# Swapping residues in a nanobody against LptC

The target is the lipopolysaccharide export system protein LptC from Pasteurellaceae.

Target sequence: MALSDKIEHYTVNEQTLFTAPLVYLYPTTSNEKEQNPNQNVDFFSTQNWKLSANQARLTKDQILYLEGNVVVQSLTSDSRLQRIETESAVVNLKTQDMTSETQVKIKGKNFSSTGLKLVGNLRQQVATLKEQVKTYYEVSKQ

Starting nanobody, numbered sequentially like the target: QVQLVESGGGLVQAGGSLRLSCAASGSVLFISGWGWYRQAPGKQRELVAAINNNDRIKYADSVKGRFTLSRDNAKNTVYLQMNSLKPEDTAVYYCNVGAGLSYWGQGTQVTVSS

Co-folded model of the target and the binder:
Amino acid sequence: MALSDKIEHYTVNEQTLFTAPLVYLYPTTSNEKEQNPNQNVDFFSTQNWKLSANQARLTKDQILYLEGNVVVQSLTSDSRLQRIETESAVVNLKTQDMTSETQVKIKGKNFSSTGLKLVGNLRQQVATLKEQVKTYYEVSKQ
Amino acid sequence: QVQLVESGGGLVQAGGSLRLSCAASGSVLFISGWGWYRQAPGKQRELVAAINNNDRIKYADSVKGRFTLSRDNAKNTVYLQMNSLKPEDTAVYYCNVGAGLSYWGQGTQVTVSS
């Protein structure tokens, strides 16, 4: 589901432009179980995501290009991965693969990290920052 | 992109213990969830123990009370402590980062003799 202040569709390249988009991503669990012998997709893929940015461009192949104040926010309060912030990102809405070539800030339950060149997957909740990585762990109990 | 290396397997007598390790290599920032799987000859690969992004852990019924999963997030490493081992625990053990869709290691052999 997507909300936006303005939607423009361009027929020549079949792209849709969104101003101030808000996109909700849900787990994809039903048909993937047919191929999965471990029956555990629901256990791992419980997280809902909210994506926001200043602008987005959606292609016919379901590739979402996000620009300006990109925020990827977990809607599950007790999640280890809570928030990703960057200035530019590409999300494949079918696979939930995400990349960013700019600086990325990641906030988790007990850590934060910064770096460049994110490659990850929101559904499987795996991520790599390839350059200039700094990670800080927080001690929340004392 | 993510390479997983299992270790800690071997030959052990029934009633013995082993501790398996799985480490992610490369420039991986974090891994939210882990699964340990095993496959005996002629059988399908099955989930043994898993931890998800919410730090919830589950075990297969056949290993509850004997196996303990833990992880070290700073080292991107997951462990499986296997106690009171039985011959039916003999299998190749694999780790995975997620629902078992991709990112598999080569596995480590566990052999439990009677």
């Amino acid at each position: 589901m997507a909300l936006s202040d303005k939607i423009e569709h361009y027929t020549v390249n079949e792209q849709t432009l969104f101003t101030a988009p808000l996109v909700y991503l849900y787990p994809t669990t039903s048909n993937e179980k047919e191929q999965n012998p471990n029956q555990n997709v629901d256990f791992f893929s419980t997280q809902n995501w909210k994506l926001s940015a200043n602008q987005a461009r959606l292609t016919k192949d379901q590739i979402l290009y996000l620009e300006g104040n990109v925020v990827v926010q977990s809607l599950t309060s007790d999640s280890r991965l809570q928030r990703i912030e960057t200035e530019s990102a590409v999300v494949n809405l079918k696979t939930q693969d995400m990349t960013s070539e700019t600086q990325v800030k990641i906030k988790g339950k007990n850590f934060s990290s910064t770096g460049l060149k994110l490659v990850g997957n929101l559904r499987q909740q795996v991520a790599t920052l390839k350059e200039q990585v700094k990670t800080y762990y927080e001690v929340s109990k004392q | 992109q993510v390479q997983l290396v299992e270790s800690g397997g071997g030959l052990v007598q029934a009633g013995g213990s082993l501790r398996l390790s799985c480490a992610a290599s490369g420039s991986v920032l974090f891994i939210s969830g882990w699964g340990w799987y095993r496959q005996a000859p002629g059988k399908q690969r099955e989930l043994v123990a898993a931890i998800n992004n919410n730090d919830r852990i589950k075990y297969a019924d056949s290993v509850k009370g004997r196996f303990t999963l833990s992880r070290d997030n700073a080292k991107n490493t997951v462990y499986l402590q296997m106690n009171s081992l039985k011959p039916e625990d003999t299998a190749v053990y694999y780790c995975n980062v997620g629902a078992g869709l991709s990112y598999w290691g080569q596995g480590t052999q566990v052999t439990v003799s009677s």

Every binding outcome here comes from evaluating the interface of a predicted structure, and nothing is measured.

## 1. G98F

The starting nanobody has no reliably modelled position on LptC. What happens when its CDR3 Gly98 becomes phenylalanine?

The swap is predicted to weaken binding and is dropped. Placement stays uncertain, so contacts offer no explanation.

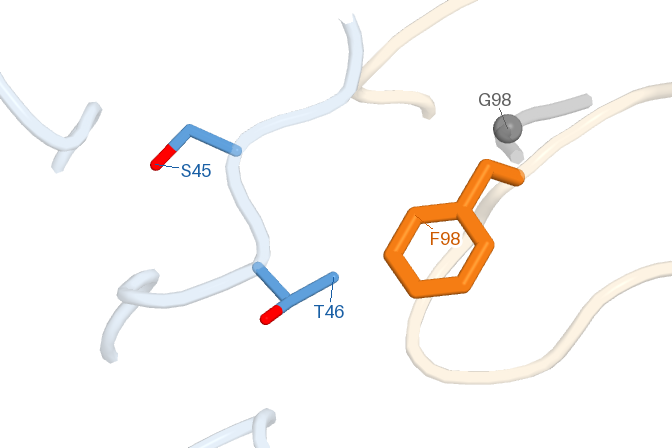
G98F near target Ser45 and Thr46 (blue), with the old binder overlaid on the new pose, the old residue gray and the new orange. Dashes in these pictures mark polar contacts in a single prediction; a bond that most other predictions lack is treated as absent in the text.

## 2. W34M

CDR1 Trp34 likewise has no dependable contacts. How does methionine compare?

This variant is a better predicted binder and becomes the best design so far. It docks convincingly, yet Met34 makes no consistent target contact, suggesting an indirect effect, perhaps on loop shape.

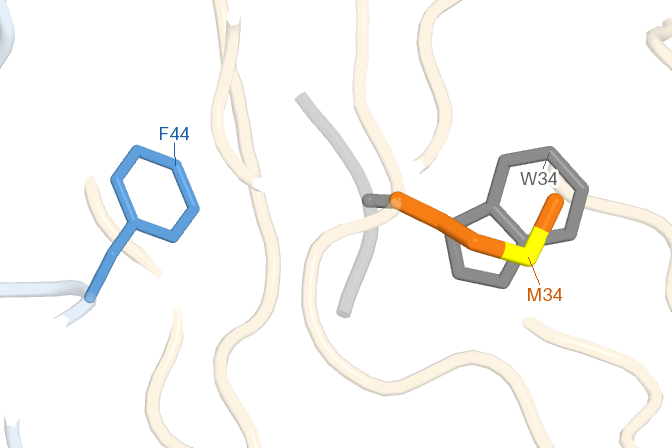
W34M beside target Phe44.

## 3. F30E+K58V+G98M

Binder Phe30 lies against target Leu81, Phe111, Gln125 and Ala127. CDR2 Lys58 hydrogen-bonds to target Asn40 and leans on Phe43, while binder Gly98 grazes target Gln124. What follows from replacing all three?

Predicted binding weakens sharply, no reliable placement remains, and the swaps are dropped. A charged glutamate plausibly suits the largely hydrophobic patch poorly, though the other swaps may contribute.

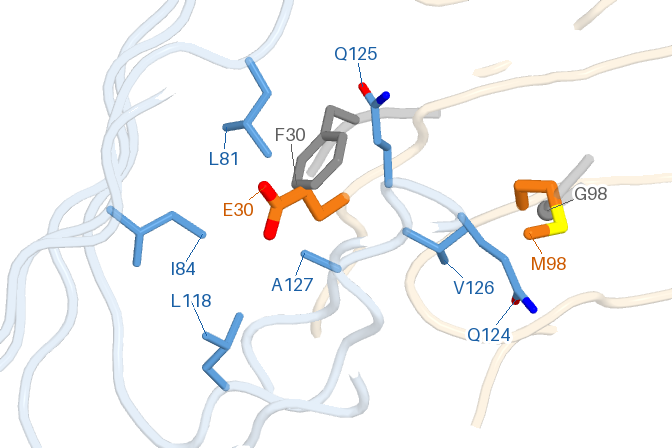
F30E and G98M overlaid on the earlier pose, near target Leu81, Gln124 and Ala127.

## 4. S27I+S32Q

In CDR1, Ser27 hydrogen-bonds to the backbone of target Leu129, and Ser32 rests against target Gln125. How do larger residues fare?

The variant is far less likely to bind, by the model, and is set aside. Its placement is uncertain; losing the hydroxyl at 27 or crowding position 32 could be responsible.

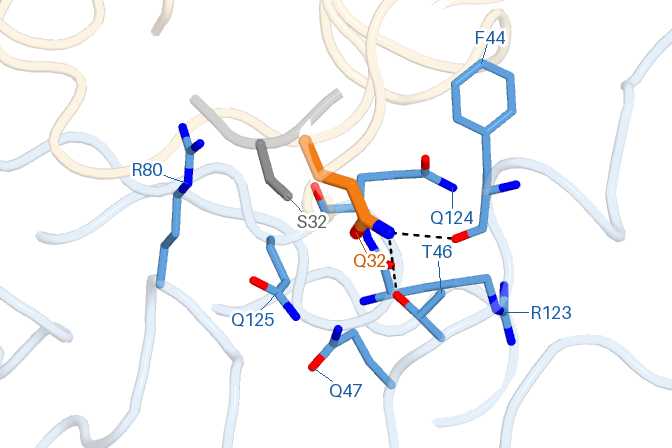
S32Q near target Arg80, Gln124 and Gln125.

## 5. F30W+I51L

Binder Phe30 meets the target patch around Leu81 and Phe111, and CDR2 Ile51 brushes target Phe43 and Phe44. What do a larger ring and a leucine do?

Predicted binding is about the same, and neither swap is kept. Trp30 trades target Ala127 for Arg80 and Val126, Leu51 stays peripheral, and the binder's Asn73 backbone bonds to target Tyr137. The patch seems to accept either aromatic ring.

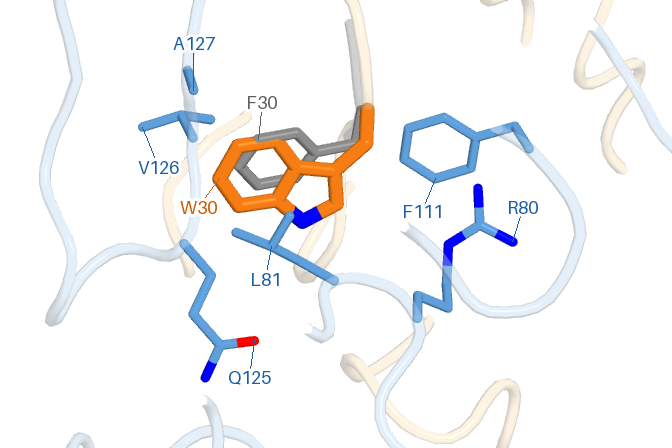
F30W among target Arg80, Leu81, Phe111 and Val126.

## 6. N52H

CDR2 Asn52 sits against target Phe43 and hydrogen-bonds to its backbone. What does histidine do here?

It gives a much poorer predicted binder with no dependable placement, so Asn52 stays. The bulkier ring may not fit these surroundings.

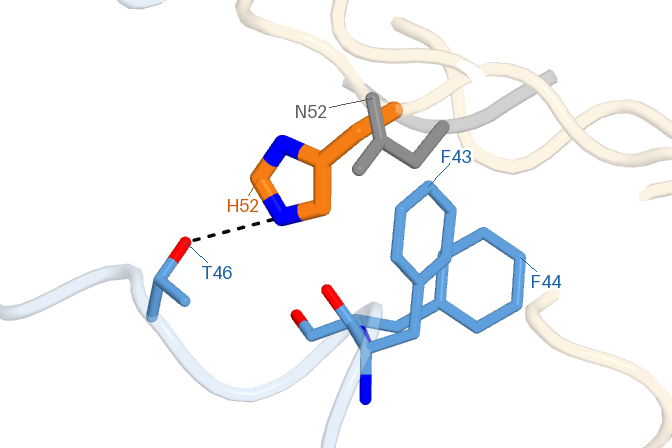
N52H beside target Phe43, Phe44 and Thr46.

## 7. L29I+S32G+N53Q

Binder Leu29 touches target Leu129 and pairs backbones with Ala127. Binder Ser32 and Asn53 both contact target Gln125, and Asn53 hydrogen-bonds to it, Thr46, Gln47 and the Arg80 backbone. How does this combination fare?

It is predicted to strengthen binding, and all three swaps carry forward. Ile29 nestles against target Ile106 and Ala127 through Leu129. Gln53 bonds to target Thr46 and the Phe44 backbone, and Gly32 to target Arg80. Binder Phe30 and Gly32 now pair backbones with target Ala127 and Gln125, although binder Ser27 loses its bond. CDR1 may fit the target strand more closely, but no single swap can be credited.

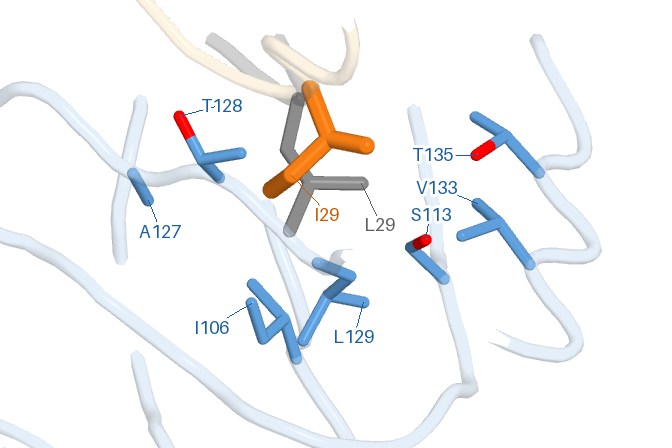
L29I among target Ile106, Ala127, Thr128 and Leu129.

## 8. I29L+D55E+L101Y

Binder Ile29 lies along that strand, CDR2 Asp55 forms a salt bridge with target Arg80, and CDR3 Leu101 skims target Asn36 and Gln124. What if all three change?

The combination is computed to be unfavorable and is dropped. Leu29 reaches target Ser113 and Thr135 but leaves Thr128, Glu55 keeps the salt bridge, and Tyr101 bonds to the backbone of target Glu32. These contacts reveal no clear cause.

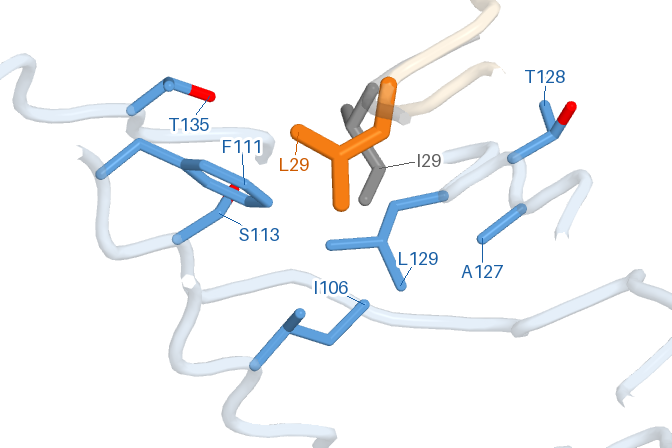
I29L near target Ile106, Ser113, Leu129 and Thr135.

## 9. D55N

Binder Asp55 pairs its charge with target Arg80. What happens with neutral asparagine?

Predicted binding hardly changes, and Asp55 stays. Asn55 only grazes the arginine, so the salt bridge appears dispensable.

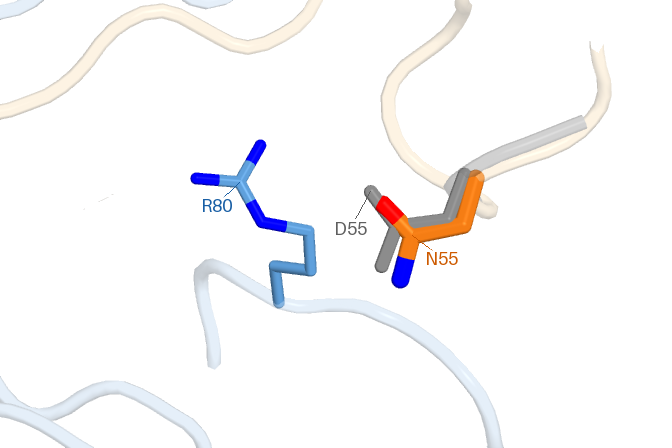
D55N beside target Arg80.

## 10. A99G+L101S

In CDR3, Ala99 rests on target Phe44, and Leu101 lightly contacts target Asn36 and Gln124. What does shrinking both do?

The variant is more likely to bind, by the model, and becomes the best design so far. The Gly99 backbone and binder framework Tyr37 hydrogen-bond with target Gln39, binder Ala50 meets target Phe43, and Ser101 remains peripheral. A less bulky CDR3 may let this target segment approach.

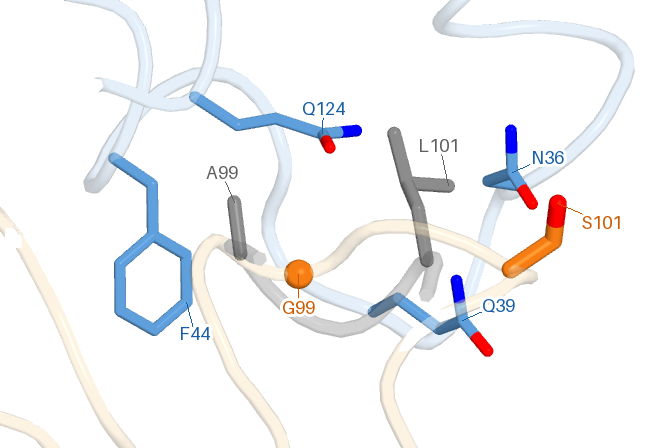
A99G+L101S near target Asn36, Gln39, Phe44 and Gln124.

## 11. G35K+G100L

CDR1 Gly35 brushes target Phe44, while CDR3 Gly100 brushes target Gln39 and Gln124. How do added side chains fare?

They are predicted to weaken binding, so both glycines stay. Lys35 lies against target Phe44, Leu100 finds no lasting partner, and binder Tyr37 and Gly99 lose their bonds to target Gln39. The added bulk may displace that target loop.

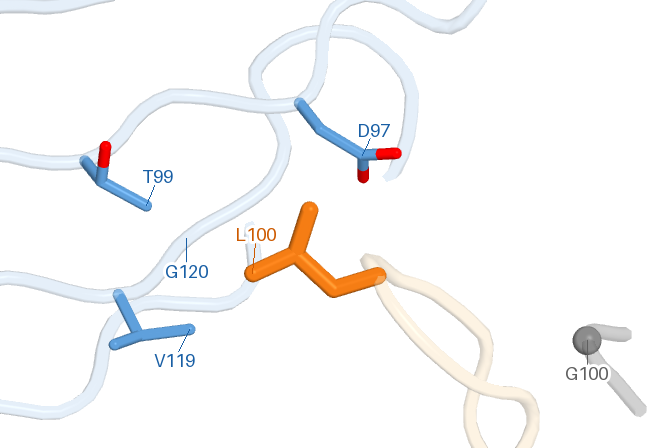
G100L with the old binder overlaid on the new pose, near target Asp97, Thr99 and Val119.

## 12. I57T

CDR2 Ile57 just reaches target Phe43. What does a smaller, polar threonine do?

The swap is computed to be roughly neutral and is not kept. Thr57 makes the same faint contact, suggesting a minor position, although binder Ala74 loses touch with target Tyr137.

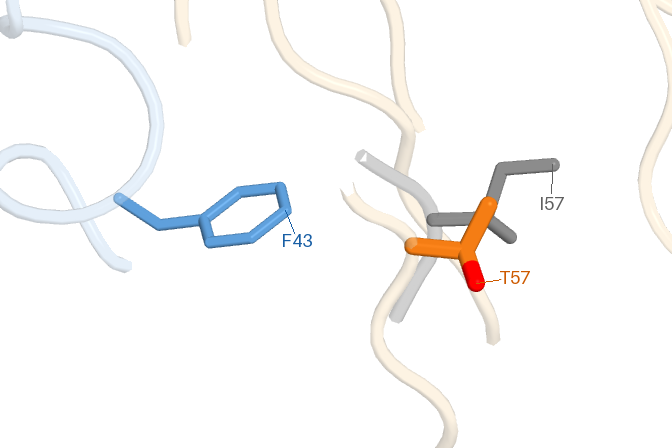
I57T beside target Phe43.

## 13. N52H

Binder Asn52 still touches target Phe43 and bonds to its backbone. How does histidine fare in the best design so far?

This time it is predicted to strengthen binding and is kept. His52 lies against target Phe43, Phe44 and Thr46, taking over the Thr46 hydrogen bond from binder Gln53. Gln53 gains bonds to target Asp78 and Arg80, and binder Asn54 also bonds to Asp78. The swaps kept since variant 6 probably let the ring fit.

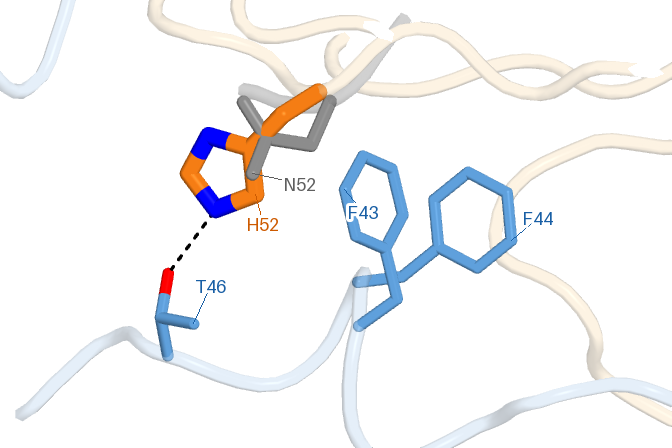
N52H with target Phe43, Phe44 and Thr46.

## 14. G33N+H52N+R56P

CDR1 Gly33 skims target Phe44 and Gln124. In CDR2, His52 contacts target Phe43, Phe44 and Thr46, and Arg56 leans on target Phe43. What comes of replacing them together?

The result is a poorer predicted binder and is discarded. Asn33 and Asn52 bond to the backbones of target Phe44 and Phe43, respectively, but Pro56 scarcely reaches Phe43. Binder Val28 loses target Thr128, and binder Tyr37 loses target Gln39. These losses may outweigh the new bonds.

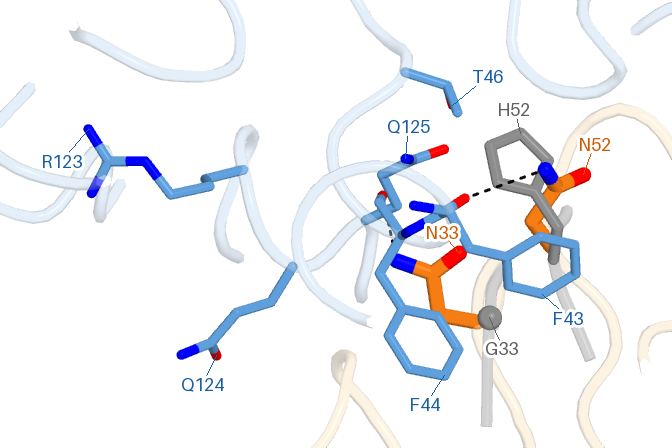
H52N and G33N near target Phe43, Phe44, Thr46 and Gln124.

## 15. G33N

Binder Gly33 makes only light contact with target Phe44 and Gln124. What does asparagine do alone?

The swap is computed to be unfavorable, so Gly33 stays. Asn33 again bonds to target Phe44, and the same binder Val28 and Tyr37 contacts vanish. This swap suffices for those losses, perhaps by nudging the nanobody out of position.

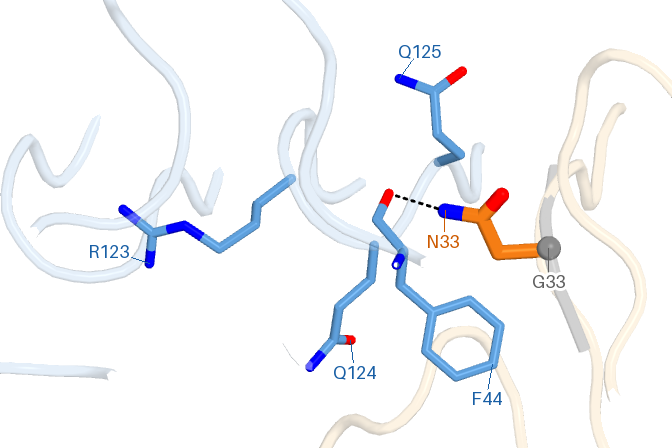
G33N near target Phe44, Arg123, Gln124 and Gln125.

## 16. G32S+H52N+Q53I

Binder Gly32 pairs backbones with target Gln125, binder His52 contacts target Phe43, Phe44 and Thr46, and binder Gln53 bonds to target Asp78 and Arg80. What happens when all three change?

Binding is predicted to weaken greatly, and the swaps are dropped. Ser32 bonds to target Gln125 without backbone pairing, Asn52 returns to target Phe43 alone, and Ile53 touches target Gln125 but makes no hydrogen bonds. The binder's Val28 and Tyr37 contacts disappear too. Losing so much of the polar network is a likely cause.

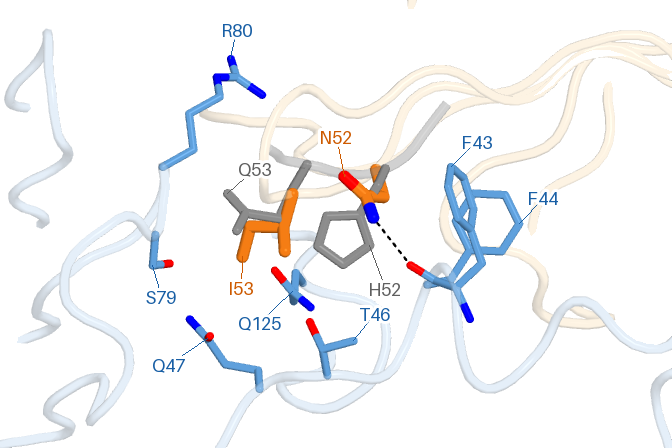
Q53I and H52N near target Phe43, Thr46, Arg80 and Gln125.

## What the predictions favor

The best design overall is variant 13, a far better predicted binder than the start. It carries L29I+S32G+W34M+N52H+N53Q+A99G+L101S.

Final sequence: QVQLVESGGGLVQAGGSLRLSCAASGSVIFIGGMGWYRQAPGKQRELVAAIHQNDRIKYADSVKGRFTLSRDNAKNTVYLQMNSLKPEDTAVYYCNVGGGSSYWGQGTQVTVSS

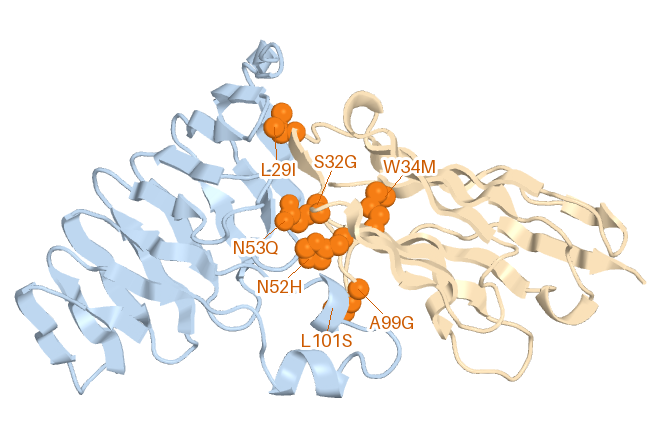
The final complex, with the target pale blue, the binder pale orange and side chains that differ from the start as orange spheres.

The predictions favor a CDR1 that pairs backbones with target Gln125, Ala127 and Leu129, with a branched hydrophobic residue at binder position 29 and an aromatic ring at 30 against target Leu81 and Phe111. Methionine is preferred over tryptophan at 34, apparently indirectly.

In CDR2, they favor polar Gln53 and Asn54 facing the target's Asp78 loop, and His52 against target Phe43, Phe44 and Thr46, though histidine helps only in the later background. Small CDR3 residues at 99 to 101 accompany hydrogen bonds to target Gln39. Binder positions 55 and 57 tolerate asparagine and threonine, respectively.

The predictions argue against asparagine at binder position 33. Less certainly, because the swaps come in groups, they also disfavor negative charge at 30, a nonpolar residue at 53, and added bulk at glycines 32, 35 and 100.